# Mutating a nanobody against a nucleoside phosphorylase

Our target was a pyrimidine/purine nucleoside phosphorylase from Gallionellaceae, and our binder a nanobody.

Target sequence: MSDRIDNVSVGKKSNVFFDGKCVSHSVFFPDGSRKTVGVVLPNSKLTFNVGAPELMEITAGSCSVKIAGEAAFNTYAAGSSFKVAENSSFDIHTGADAVDYVCSFG

Starting nanobody: QVQLVESGGGLVQPGGSLRLSCVASGFTSNDAMMNWFRQAPGKEREFVAGVVVIYDKLYYADSVKGRFTVSRDDAKNTVYLQMNSLKPEDTGVYYCKRVDFNTNRPLWGQGTQVTVSS

Structure prediction before any mutation:
């Protein structure tokens, strides 16, 4: 898996959630699409409500995620991903390490 | 109440020009992107051009570069698509799309028909 995204513009304004427990930046592709690249800080238990469908790719660390409608939390480590349906939600729990991610929309 | 209203479509001959407007109402933030898409009969919507509003960063599909220009009038909350050197292949319904970065929820306008025919 590549350690970088090439040929994008990066928004300098950060997206800050949950009093700074999750921070991301928007990246803009030449085809008019957008992703975010971000981090969930250690020892965080967060609930995200999703608008457009999302693909969450974990790029560093490990987290536990429960997607609304699923029975249990599952572990996602670097190189794994999960999808969240339009207008749904997920809980994400981090342990002692921060978790890096790339989020795609649509 | 938030909405997007496109206008400016019509029938034009090849080589002609049209200017589309997308009026955005009810929005309070420039932390967003505004894109034009088009859909020909029997095909999927395709990206045409757009702007990341907060940065005034413009994007164009390869098929329209040099012919189409995106511009803005912030006083009127309007994004324009100037379409020059129109070709039959540009025919379709043109949609305005906005995504606010705080919700990541897309909003689409109703569309405006552009027909390029001799």
């Amino acid at each position: 898996m590549s350690d970088r995204i090439d040929n994008v513009s990066v928004g300098k304004k950060s997206n800050v959630f949950f009093d700074g427990k999750c921070v991301s930046h928007s990246v803009f592709f030449p085809d008019g699409s957008r992703k975010t690249v971000g981090v969930v800080l250690p020892n965080s238990k967060l609930t995200f409500n999703v608008g457009a469908p999302e693909l969450m790719e974990i790029t560093a660390g490990s987290c536990s995620v429960k997607i609304a409608g699923e029975a249990a939390f599952n572990t996602y480590a670097a190189g794994s991903s999960f999808k969240v349906a339009e207008n749904s939600s997920f809980d994400i729990h981090t342990g002692a390490d921060a978790v890096d991610y790339v989020c795609s929309f649509g | 109440q938030v909405q997007l209203v496109e206008s400016g479509g019509g029938l034009v001959q090849p080589g002609g020009s049209l200017r589309l407007s997308c009026v955005a109402s009810g929005f309070t933030s420039n932390d967003a992107m505004m894109n034009w898409f088009r859909q020909a009969p029997g095909k999927e919507r395709e990206f045409v051009a757009g702007v990341v509003v907060i940065y005034d960063k413009l994007y164009y599909a390869d098929s329209v570069k040099g012919r189409f220009t995106v511009s803005r009038d912030d006083a009127k909350n309007t994004v324009y698509l100037q379409m020059n050197s129109l070709k039959p292949e540009d025919t379709g319904v043109y949609y305005c799309k906005r995504v606010d970065f705080n919700t990541n929820r897309p909003l689409w306008g109703q569309g405006t028909q552009v027909t390029v025919s001799s």

The site spanned strands carrying the target's F28, G32, R34, N87 and F105, and loops carrying G11, K13, P30 and A52. Numbering runs sequentially along each chain, without an antibody scheme. All structures and binding effects here were predicted from computer models, and none was measured.

## K to I at position 57, Y to L at position 59

We began in CDR2, where K57 grazed the target's S9 and Y59 lay against F28, F29 and P30. Together, the mutations boosted predicted affinity, and this candidate became the current lead. I57 settled against S9 and F28, while L59 touched only lightly. New nonpolar contact with F28 may have outweighed the lost tyrosine contacts.

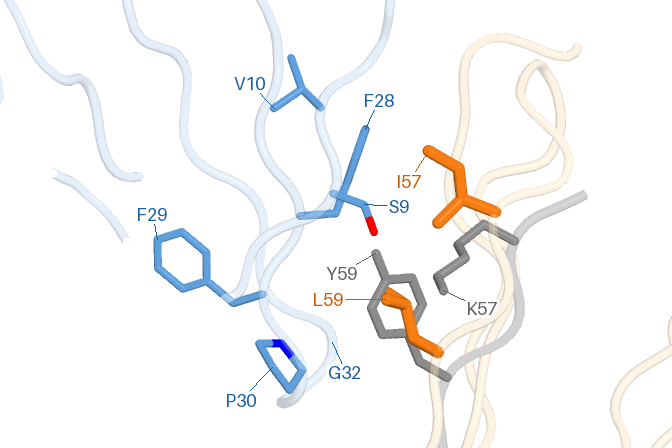
K to I at 57 and Y to L at 59 near the target's S9, F28 and P30, with old side chains gray, new ones orange and target residues blue. Dashes in these pictures mark polar contacts in a single prediction; the text goes by what most predictions agree on, which may be fewer bonds.

## Y to V at position 55, F to L at position 101

The binder's Y55 rested on the target's G11, K13 and F28, hydrogen-bonding to the K13 backbone, while F101 in CDR3 met F28 and R34. Replacing both rings seemed to hurt predicted binding badly. V55 made no lasting contact and L101 kept only R34, so the smaller side chains probably could not reach F28.

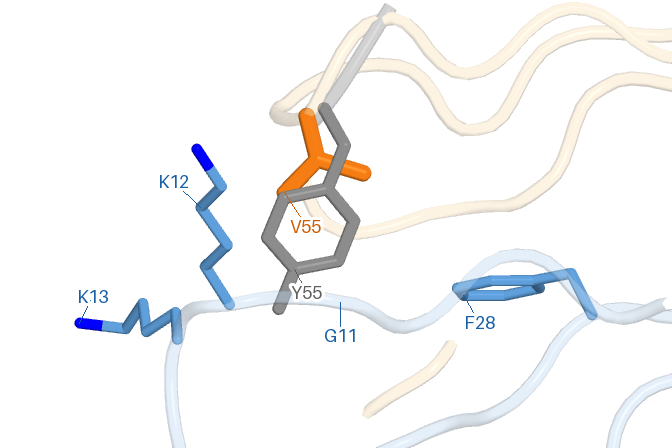
Y to V at 55, with the target's G11, K12, K13 and F28.

## F to W at position 101, T to I at position 103

Here F101 was changed along with T103, whose backbone hydrogen-bonded to that of the target's A52. Against the current lead, this variant lost heavily on predicted affinity. It could not be placed reliably, so crowding by either larger side chain is only a guess.

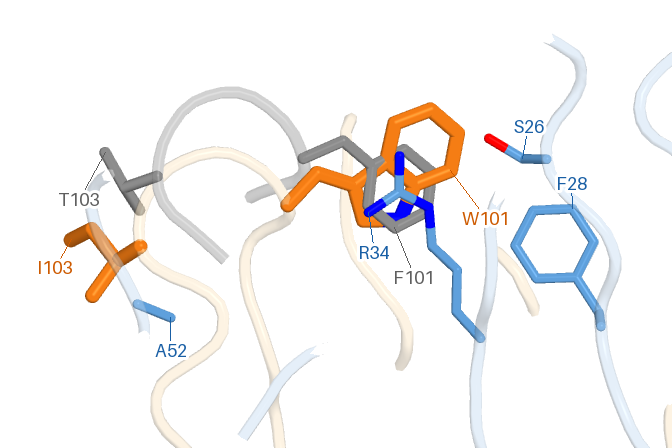
F to W at 101 and T to I at 103, with the target's F28, R34 and A52.

## V to I at position 52

The binder's V52, in CDR2, sat against the target's F28. The mutation to I severely compromised predicted affinity. I52 still touched F28, but the binder's I57 no longer did. One extra carbon may have been enough to disturb the fit around that ring.

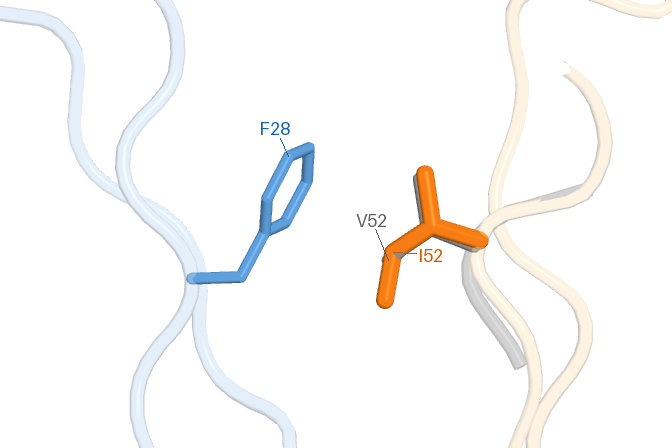
V to I at 52, with the target's F28.

## N to F at position 104, R to F at position 105

In CDR3, N104 hydrogen-bonded to the target's R34 and touched its F105, while the binder's R105 lay against G51 and hydrogen-bonded to N87. The change to paired phenylalanines seemed to hurt greatly in the prediction. No dependable binding geometry emerged. Neither ring could supply those hydrogen bonds, though either might also have been too bulky.

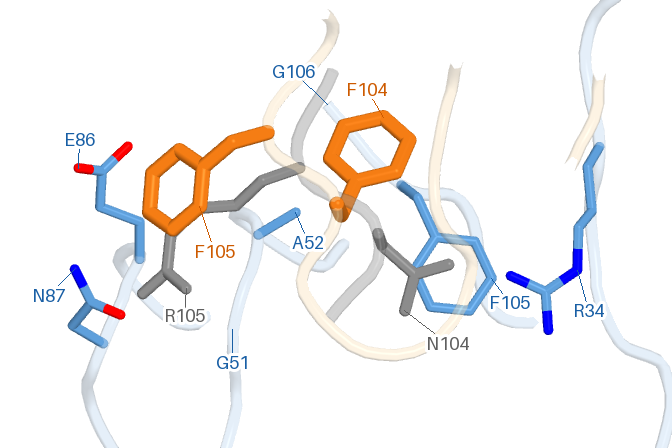
N to F at 104 and R to F at 105, with the target's R34, G51, N87 and F105.

## L to Y at position 59, F to Y at position 101

The binder's L59 brushed the target's F28, F29 and G32, and F101 met F28 and R34. Against the current lead, the double-tyrosine variant lost by a wide margin on predicted affinity. Y59 hydrogen-bonded to S9 and the F28 backbone, and Y101 kept the old partners. However, the binder's I57 left F28, and Y55 stopped resting against K13, so the new contacts may have displaced more useful ones.

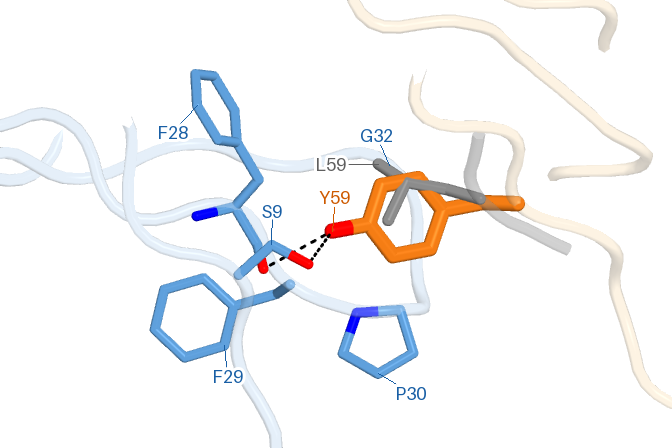
L to Y at 59, with the target's S9, F28, F29 and P30.

## M to W at position 33, F to W at position 101, N to W at position 104

M33, in CDR1, touched the target's F28 and G32, while the binder's F101 and N104 both engaged R34. The three mutations sharply compromised predicted affinity. The model found no convincing placement, perhaps because there was no room for so much tryptophan.

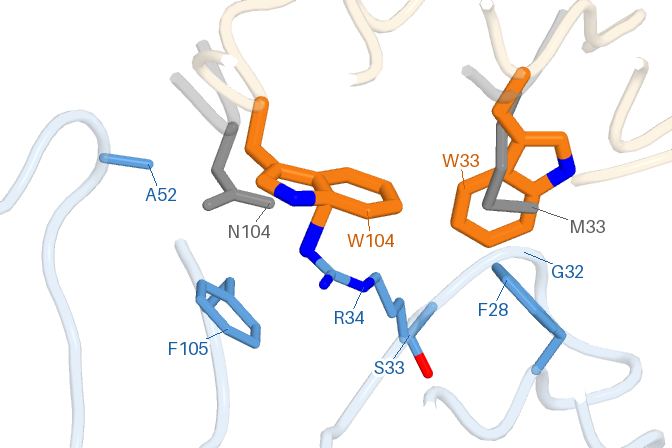
M to W at 33 and N to W at 104, with the target's F28, G32, R34 and F105.

## R to L at position 105

Next, the binder's R105, which touched the target's G51 and hydrogen-bonded to N87, was changed alone. The change seemed to help predicted binding, giving a new current lead. L105 gave up the hydrogen bond but lay against G51, A52 and E86. Covering these loop residues with a nonpolar side chain was apparently worth more.

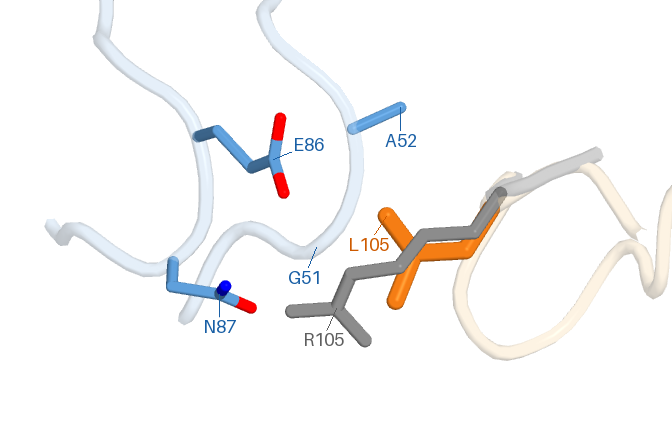
R to L at 105, with the target's G51, A52, E86 and N87.

## L to V at position 59, L to I at position 105

The binder's L59 skimmed the target's F28, F29, P30 and G32, and L105 covered G51, A52 and E86. Against the current lead, this variant lost on predicted affinity. V59 touched only P30, I105 missed E86, and the binder's M33 slipped off F28. Side chains that branch close to the backbone may have lacked the reach.

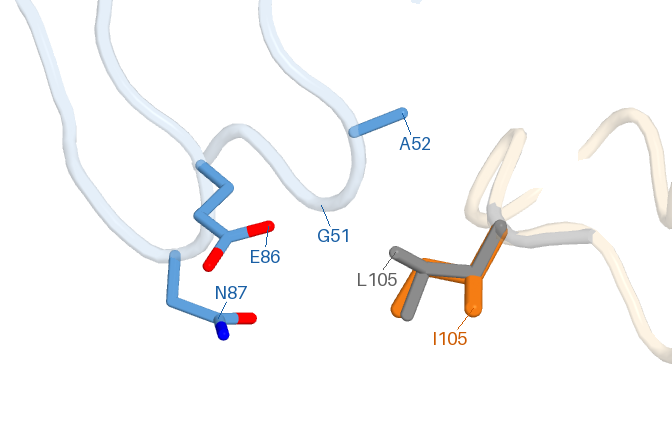
L to I at 105, with the target's G51, A52, E86 and N87.

## L to D at position 59

The same lightly touching L59 now became an aspartate. The mutation compromised predicted affinity. D59 met only the target's P30, and the binder's M33 shifted from F28 toward S33 and R34. A short, charged group was probably a poor match for this largely nonpolar patch.

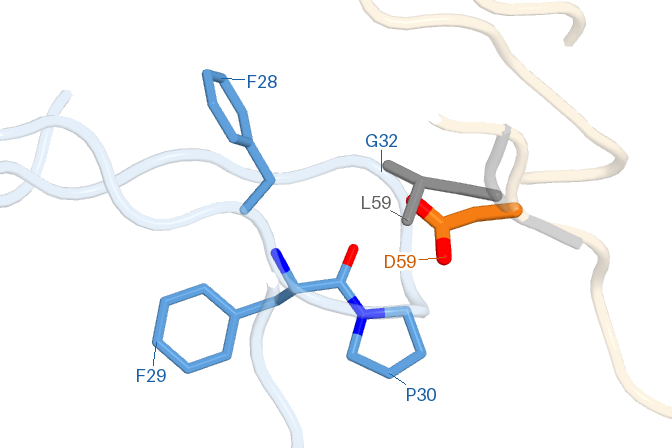
L to D at 59, with the target's F28, F29, P30 and G32.

## N to R at position 104

The binder's N104 hydrogen-bonded to the target's R34 and leaned on its F105. The change to R seemed to hurt predicted binding severely, and the complex could not be modelled with confidence. Plausibly, a long, positive side chain fitted badly beside R34, itself positive, where a small neutral amide had served.

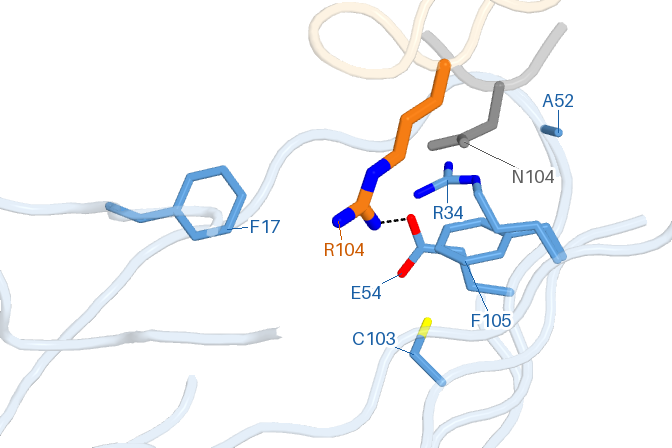
N to R at 104, with the target's R34, A52, E54 and F105.

## Y to K at position 55

The binder's Y55 spanned the target's G11, K13 and F28 and bonded to the K13 backbone. Against the current lead, the lysine variant lost on predicted affinity. K55 retained only K13, a like-charged neighbour, and the binder's I57 lost S9, although L59 moved against F28. A flexible chain apparently could not replace the ring's broad face.

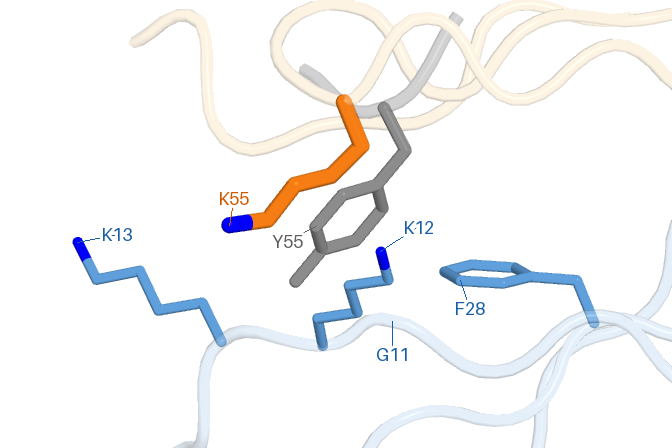
Y to K at 55, with the target's G11, K12, K13 and F28.

## V to M at position 52, F to P at position 101, T to S at position 103

The binder's V52 and F101 both touched the target's F28, and T103 paired with the A52 backbone. These mutations greatly compromised predicted affinity and left the binding geometry uncertain. Proline removed a ring and constrained the CDR3 backbone, a plausible cause, but the other mutations could share the blame.

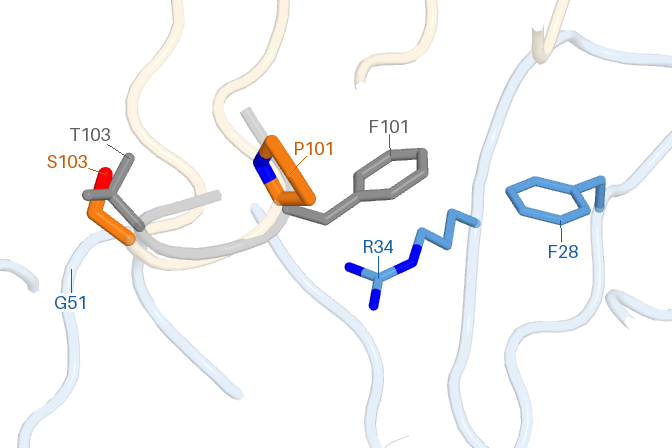
F to P at 101 and T to S at 103, laid onto the earlier design's pose, with the target's F28, R34 and G51.

## V to Y at position 53, Y to F at position 55, L to M at position 59

In CDR2, V53 had no regular partner, Y55 covered the target's G11, K13 and F28, and L59 made glancing contacts. The combined change seemed to help predicted binding, and this candidate became the current lead. F55 kept the ring contacts without the hydrogen bond, suggesting that the hydroxyl was dispensable. M59 rested on G32, Y53 stayed unengaged, and the binder's M33 lost F28 and G32. These contacts did not explain the gain.

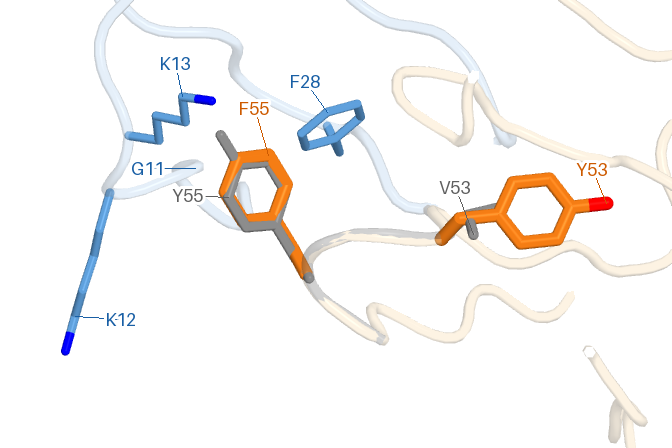
Y to F at 55 and V to Y at 53, with the target's G11, K12, K13 and F28.

## F to Y at position 101, L to I at position 105

The binder's F101 lay against the target's F28 and R34, and L105 against G51, A52 and E86. Against the current lead, this variant lost badly on predicted affinity. Y101 added hydrogen bonds to N15, S26 and R34, while I105 kept only G51. Lost loop coverage, or the cost of burying a hydroxyl, may have outweighed those bonds.

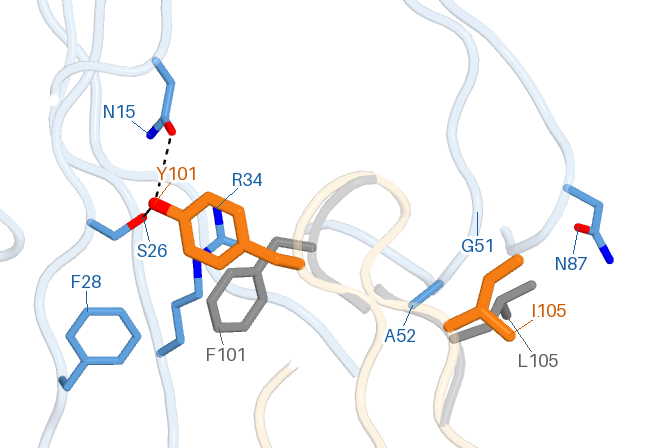
F to Y at 101 and L to I at 105, with the target's N15, S26, R34, G51 and A52.

## F to S at position 55, N to R at position 104

The binder's F55 covered the target's G11, K13 and F28, while N104 engaged R34 and F105. The mutations strongly compromised predicted affinity, with no trustworthy placement. Arginine at 104 had done that alone, so we learned little about the serine.

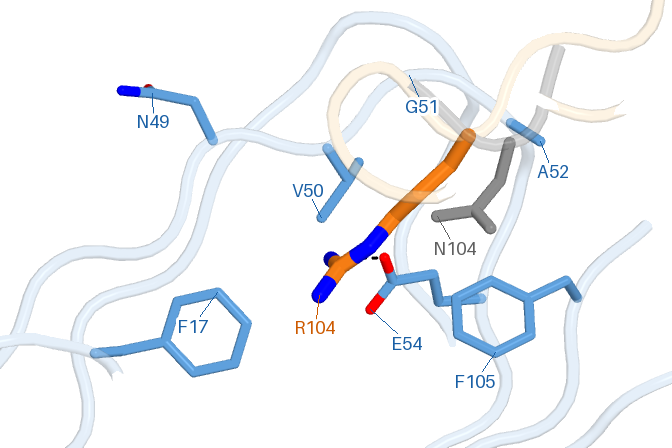
N to R at 104, with the target's A52, E54 and F105.

## What the target wanted

The best design carried Y53, F55, I57, M59 and L105. Its interface was modelled confidently, and its predicted binding was far better than at the start.

Final nanobody: QVQLVESGGGLVQPGGSLRLSCVASGFTSNDAMMNWFRQAPGKEREFVAGVVYIFDILMYADSVKGRFTVSRDDAKNTVYLQMNSLKPEDTGVYYCKRVDFNTNLPLWGQGTQVTVSS

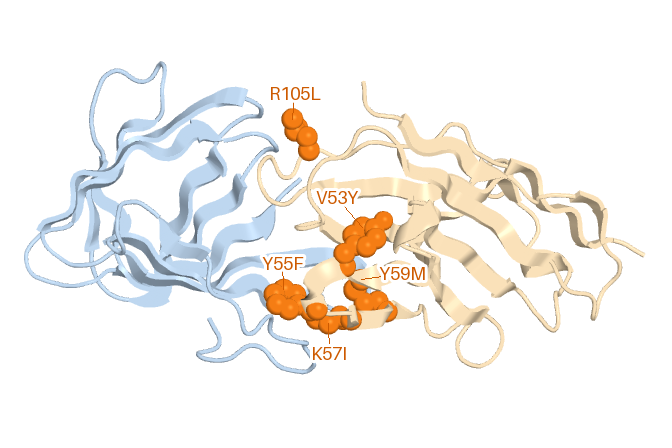
The final complex, with the target pale blue, the binder pale orange and side chains that differ from the start as orange spheres.

The predictions favored surrounding the target's F28 with nonpolar binder side chains: a small valine at 52, an aromatic ring at 55, isoleucine at 57 and phenylalanine at 101, although 57 and 101 were never varied alone. In CDR3, they favored a small amide at 104 beside the target's R34, and leucine at 105 across G51, A52 and E86. Position 59 accommodated leucine or methionine. The binder's N35 and F47 held the target around G32, untested by mutation, and the backbone of T103 paired with A52.

The predictions argued against extra bulk at 52, lysine at 55, aspartate at 59 and arginine at 104. Every candidate that replaced F101 fared far worse, even when it gained hydrogen bonds. Overall, close nonpolar fit appeared to count for more here than added polar contacts.